Client: The target is an RNA polymerase sigma-70 region 4 domain-containing protein from Actinomycetota.

Target sequence: MRELARPLEQVMRRLPEVERRVVELRMGLVDGHPRNLADTARGLGLTVQEAKEIEQRAFDRIREVVPLERLQKLLNS

Starting minibinder: MLSPSVKKDIRELIKALQSDDPSFSPTSFKLFKKIKEELKSSPEHKEIAAALAEVEIGYIIYRRYRKLEEEEEEKEEEEEQ

The predicted pose of the binder on its target:
């Protein structure tokens, strides 16, 4: 995990704050203890439905925030 | 400059990651390893290594999320039985 800390920080910085907090709790990125969806929602004062929608957007964005297009541009440089 | 071999491997990785499979294929994992090995001898390509590291961390996080989601679905099914 340490060897990936800098790329992780870059990915996390690109998220809106609420999405970042959901990911941090779900994955245990702060304290090492992953939370389930219900505990994540409770910790942030959200309904379970709201937390689920936020996490889906966050994880989709994580996949997009590390854009394949950056690799393609570097190939053509 | 990247060698033609490294460029080919990166293009294959991009193609594999653009597939409809949201969880990255075993082929994608092998390509990550292969490209990392190829870049070890070329420290002048730090930008590509950094971009690859961000793609890889996104893959790791997304895959853990999908696994957590599957585990929660299994629990819901058990409680309904």
């Amino acid at each position: 995990m340490r060897e990936l800390a800098r790329p992780l920080e870059q990915v996390m910085r690109r998220l809106p704050e609420v999405e970042r907090r959901v990911v941090e709790l779900r994955m245990g990125l702060v304290d090492g203890h992953p939370r389930n969806l219900a505990d994540t929602a409770r910790g942030l004062g959200l309904t379970v439905q709201e937390a689920k929608e936020i996490e889906q957007r966050a994880f989709d964005r994580i996949r997009e925030v590390v854009p394949l297009e950056r690799l393609q541009k570097l190939l053509n440089s | 400059m990247l060698s033609p071999s490294v460029k080919k491997d990166i293009r294959e990785l991009i193609k594999a990651l653009q597939s409809d499979d949201p969880s990255f294929s075993p082929t994608s994992f092998k390509l990550f390893k292969k490209i990392k090995e190829e870049l070890k001898s070329s420290p002048e390509h730090k930008e590509i290594a950094a971009a690859l590291a961000e793609v890889e961390i996104g893959y790791i996080i997304y895959r853990r999320y999908r696994k957590l989601e599957e585990e929660e679905e299994e629990k819901e099914e058990e409680e309904e039985q």

Consultant: All structures and binding effects discussed here are computed predictions, not measurements.

Client: What does the first step, binder Tyr65 to Arg in helix 3, do?

Consultant: Expected binding is about the same, so the starting design remains the incumbent. Tyrosine lies against target Glu55 and Phe59. Arginine keeps Phe59, reaches Met27 and hydrogen-bonds to Gln56, but contacts lost elsewhere may offset those gains.

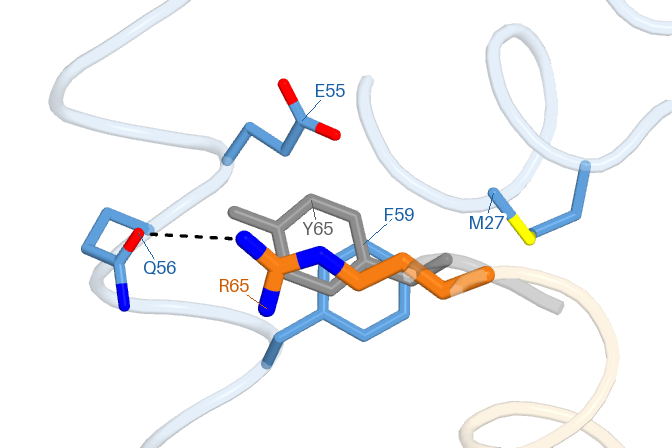
Tyr65 to Arg, with the old side chain gray, the new one orange, and target Met27, Glu55, Gln56 and Phe59 blue. Here and below, any dashes link polar atoms that lie close in one sampled model; a bond that most other predictions lack is treated as absent in the text.

Client: And binder Val55 to Tyr, on the same helix?

Consultant: It is expected to be a comparable binder and is not kept. Valine touches target Val66, Leu68 and Leu71, while the bulkier ring retains only Val66. Other contacts both form and disappear, suggesting a rearrangement without net benefit.

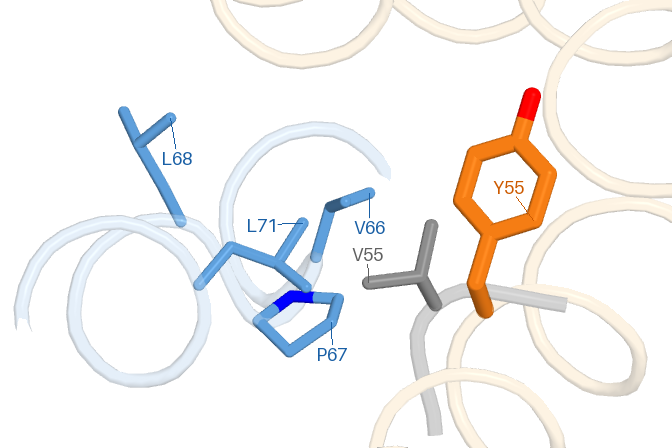
Val55 to Tyr, with target Val66, Pro67, Leu68 and Leu71.

Client: What about binder Glu54 to Gln with Glu72 to Gln, both in helix 3?

Consultant: That design is expected to be a weaker binder. Glu54 forms salt bridges with target Arg14 and Arg70, and Glu72 with target Arg26. Neutral glutamine cannot make these, a plausible cause, but the variant has no reliable modelled placement and neither mutation is isolated.

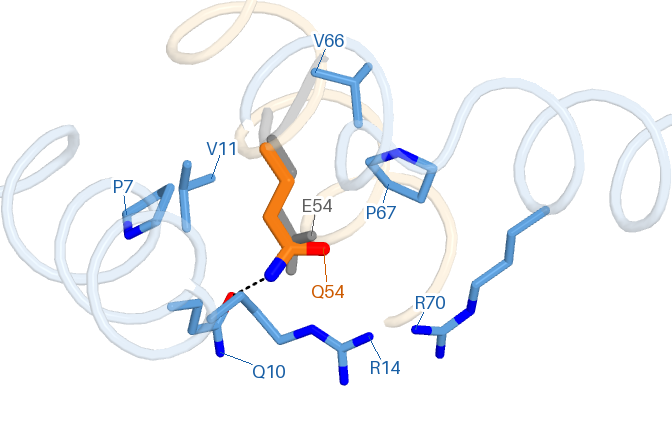
Glu54 to Gln, with target Pro7, Gln10, Arg14 and Arg70.

Client: How does binder Ile10 to Leu, in helix 1, fare?

Consultant: Predicted binding holds level, and isoleucine stays. Both side chains rest against target Leu75, as suits hydrophobic residues of equal size.

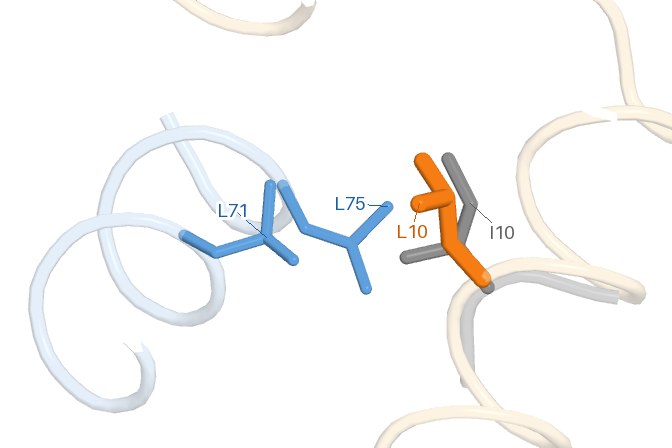
Ile10 to Leu, beside target Leu71 and Leu75.

Client: Suppose binder Ile10 to Leu comes with Gly58 to Glu, in helix 3?

Consultant: The result is expected to be a far weaker binder, and it cannot be placed on the target with confidence. Since Leu10 alone makes little difference, suspicion falls on Glu58. Glycine just grazes target Ile62, and this hydrophobic spot probably cannot accommodate a larger, charged residue.

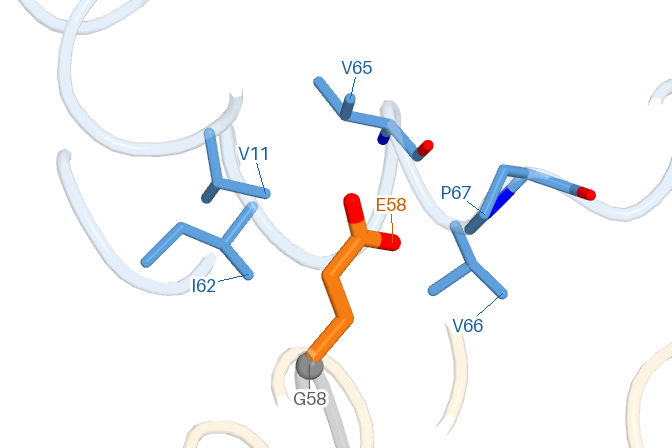
Gly58 to Glu, with target Val11, Ile62, Val65 and Val66.

Client: What follows from binder Leu68 to Arg, late in helix 3?

Consultant: No real change in binding is expected, and the incumbent stands. Arginine preserves leucine's contact with target Met27, presumably through its hydrocarbon stem. Its charge comes near target Arg26 without an evident penalty.

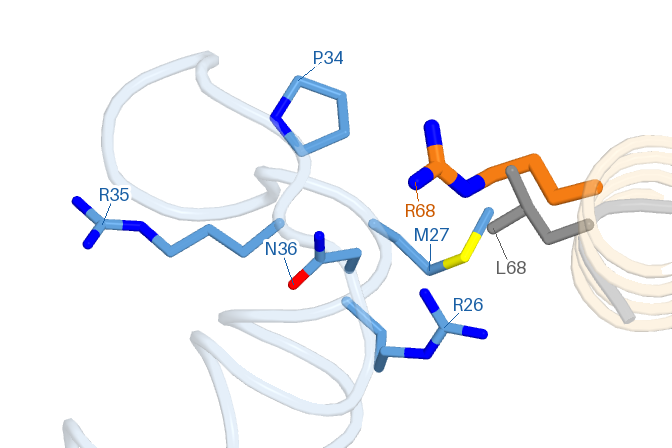
Binder Leu68 to Arg, with target Arg26, Met27 and Asn36.

Client: And binder Leu2 to Asp, in the opening loop?

Consultant: This is expected to be an equivalent binder, so it is set aside. Leucine only brushes target Leu75 and aspartate finds no lasting partner, so little seems to be at stake.

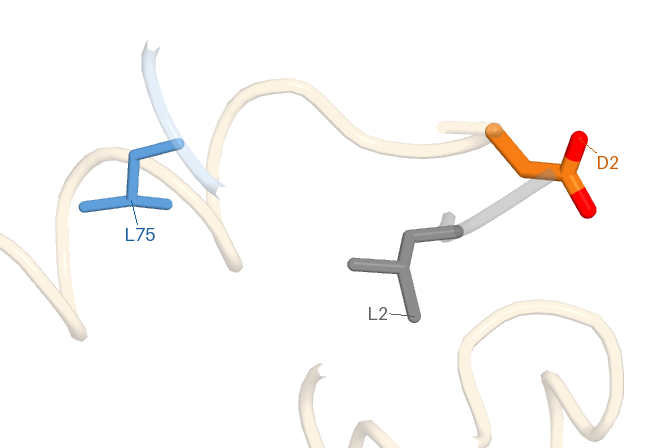
Leu2 to Asp, with target Leu75.

Client: What does binder Ile48 to Ala, in helix 3, do?

Consultant: The variant is expected to be a stronger binder and becomes the incumbent. Alanine still meets target Leu74. Binder Arg11, Leu13 and Ala51 gain contacts with target Leu75, Leu71 and Leu74 respectively, although some others vanish. A smaller side chain may let the binder settle better against these leucines.

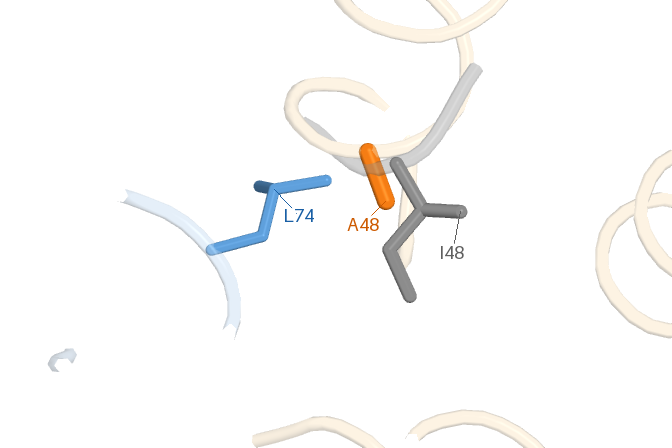
Ile48 to Ala, beside target Leu74.

Client: How about binder Ile61 to Leu with Tyr65 to Trp, further along that helix?

Consultant: Together they are expected to make a stronger binder, and both carry forward. Position 61 touches target Leu8 either way. Tryptophan keeps the contacts that tyrosine has in the incumbent, with target Met27, Glu55 and Phe59, including the hydrogen bond to Glu55, and adds Gln56. Its broader ring may cover this patch better, but the gain belongs to the pair.

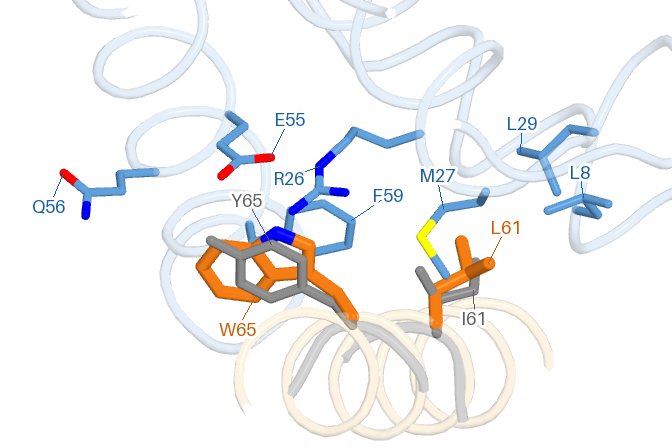
Ile61 to Leu and Tyr65 to Trp, with target Leu8, Met27, Glu55, Gln56 and Phe59.

Client: And binder Lys7 to Ile in helix 1, combined with Val55 to Lys?

Consultant: A weaker binder is expected. Ile7 still touches target Leu75 but loses lysine's hydrogen bond to its backbone. Lys55 trades valine's packing against target Pro67 and Leu71 for Val66 contact and backbone hydrogen bonds, while binder Glu54 loses its bridge to target Arg70. Either mutation could be responsible.

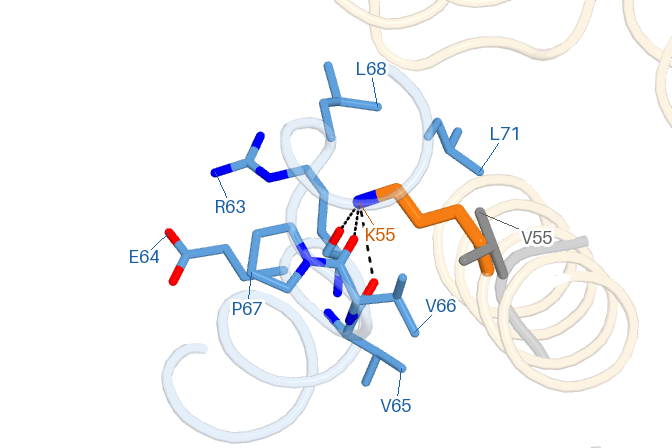
Val55 to Lys, with target Arg63, Val65, Val66, Pro67 and Leu71.

Client: What happens with binder Leu17 to Glu, in helix 1?

Consultant: It is expected to be a weaker binder. Leu17 has a backbone hydrogen bond with target Arg63, whereas glutamate only skims target Arg63 and Leu68. Binder Gln18 also loses target Leu68, so the charge may unsettle this end of the helix.

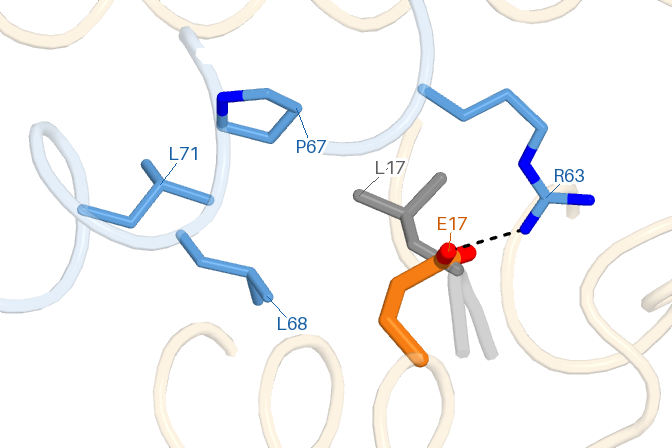
Leu17 to Glu, with target Arg63, Pro67, Leu68 and Leu71.

Client: And binder Ile57 to His, midway along helix 3?

Consultant: Binding is predicted to be similar, leaving the incumbent in place. Histidine keeps target Leu8 and adds Pro7, but binder Ile14 loses target Leu68, perhaps evening things out.

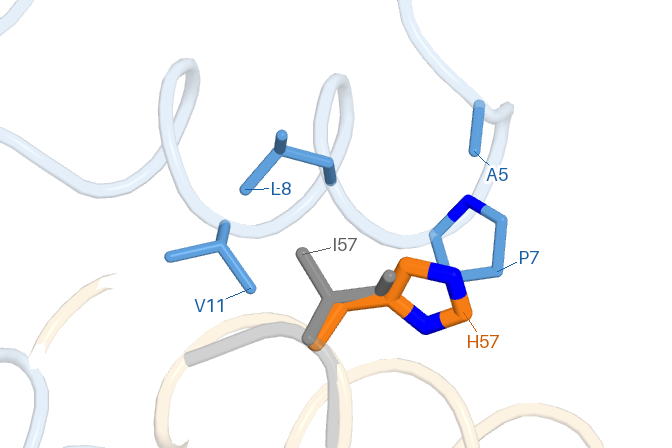
Ile57 to His, with target Pro7, Leu8 and Val11.

Client: How does binder Glu54 to Lys turn out?

Consultant: This step is expected to give a weaker binder. Lysine still lies against target Pro7 and Gln10, but the salt bridges to Arg14 and Arg70 are gone, and its positive charge sits near Arg70. With packing preserved, charge is the likely cause, consistent with the earlier glutamine pair.

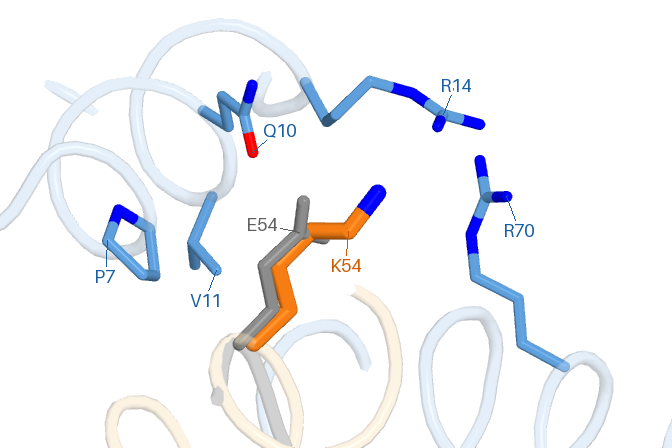
Glu54 to Lys, with target Pro7, Gln10, Arg14 and Arg70.

Client: What about binder Ile57 to Leu?

Consultant: Neither a stronger nor a weaker binder is expected, so isoleucine remains. Like histidine, leucine touches target Pro7 as well as Leu8, suggesting that this position accepts several shapes.

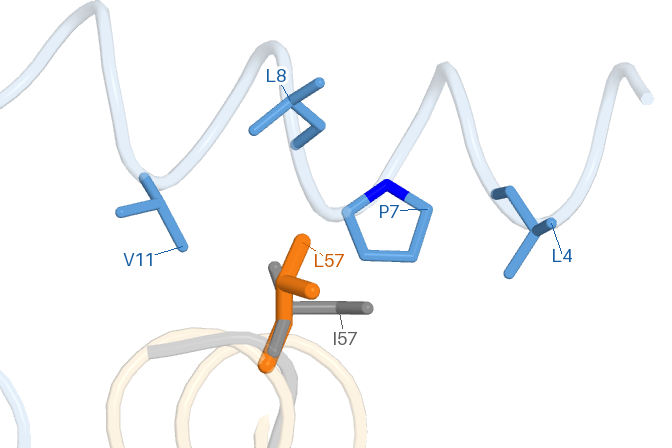
Ile57 to Leu, with target Leu4, Pro7, Leu8 and Val11.

Client: And binder Ile10 to Met?

Consultant: That is expected to be a weaker binder. In the incumbent, isoleucine contacts target Leu71, Leu74 and Leu75, and methionine loses Leu75. The earlier leucine keeps that contact, so a branched side chain may fit better than a flexible, linear one.

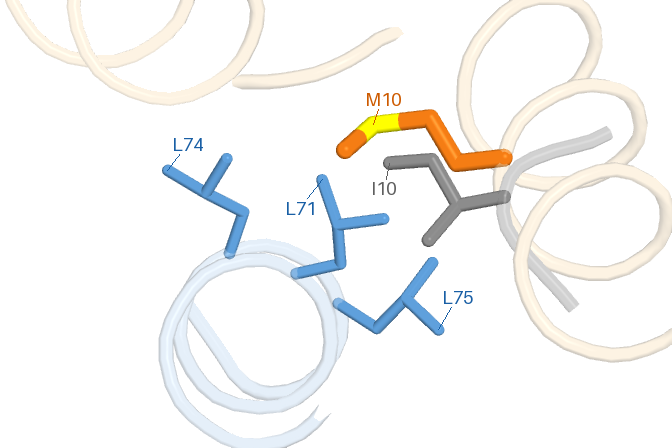
Ile10 to Met, with target Leu71, Leu74 and Leu75.

Client: What does binder Ala51 to Glu, in helix 3, do?

Consultant: The expectation is a weaker binder. Alanine hardly reaches target Arg70 and Leu74, while glutamate lies against both and forms a salt bridge with Arg70. These contacts do not explain the loss, though partly burying a charge may cost more than the bridge returns.

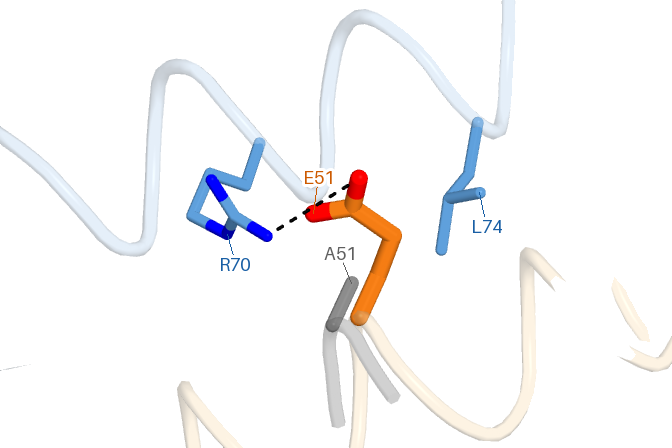
Ala51 to Glu, with target Arg70 and Leu74.

Client: And binder Ala51 to Val?

Consultant: This design is expected to be a far stronger binder and becomes the incumbent. Valine also turns alanine's glancing contacts with target Arg70 and Leu74 into real packing. Being compact and nonpolar, it probably fills the gap without glutamate's cost of shedding water.

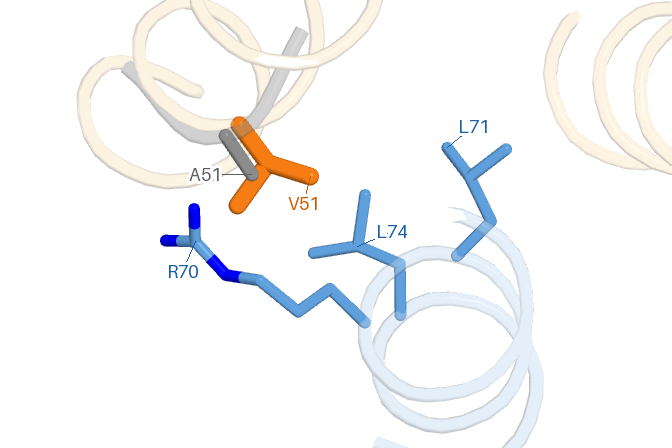
Ala51 to Val, with target Arg70, Leu71 and Leu74.

Client: Which design is best overall?

Consultant: The one carrying Ile48 to Ala, Ala51 to Val, Ile61 to Leu and Tyr65 to Trp. It is expected to be a far stronger binder than the start, and its interface is modelled with confidence.

Final sequence: MLSPSVKKDIRELIKALQSDDPSFSPTSFKLFKKIKEELKSSPEHKEAAAVLAEVEIGYILYRRWRKLEEEEEEKEEEEEQ

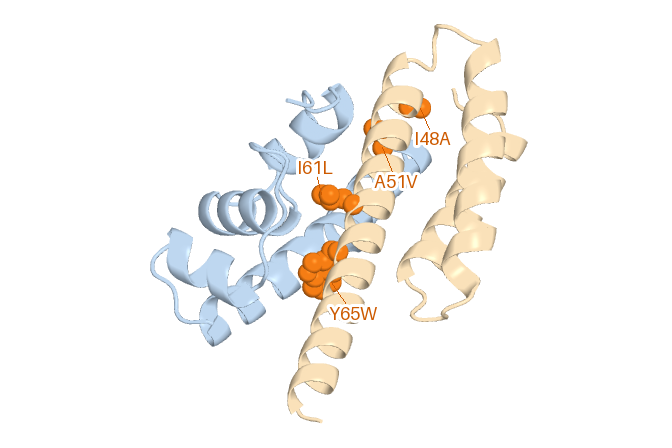
The final complex, with the target pale blue, the binder pale orange and side chains that differ from the start as orange spheres.

Client: What does this target want from a binder?

Consultant: The predictions favor closely fitted nonpolar residues against target Leu71, Leu74 and Leu75: on the binder, valine at 51, a small alanine at 48, and isoleucine or leucine at 10. They also favor an acidic residue at binder position 54, bridging target Arg14 and Arg70, and binder Leu61 and Trp65 together over target Met27 and Phe59. Binder positions 2, 57 and 68 tolerate the substitutions tried.

On the binder, they argue against glutamate at 17, 51 and especially 58, where glycine is best retained, and against lysine at 54 or methionine at 10. Keeping Lys7, Val55 and Glu72 looks prudent, though that evidence comes from paired mutations.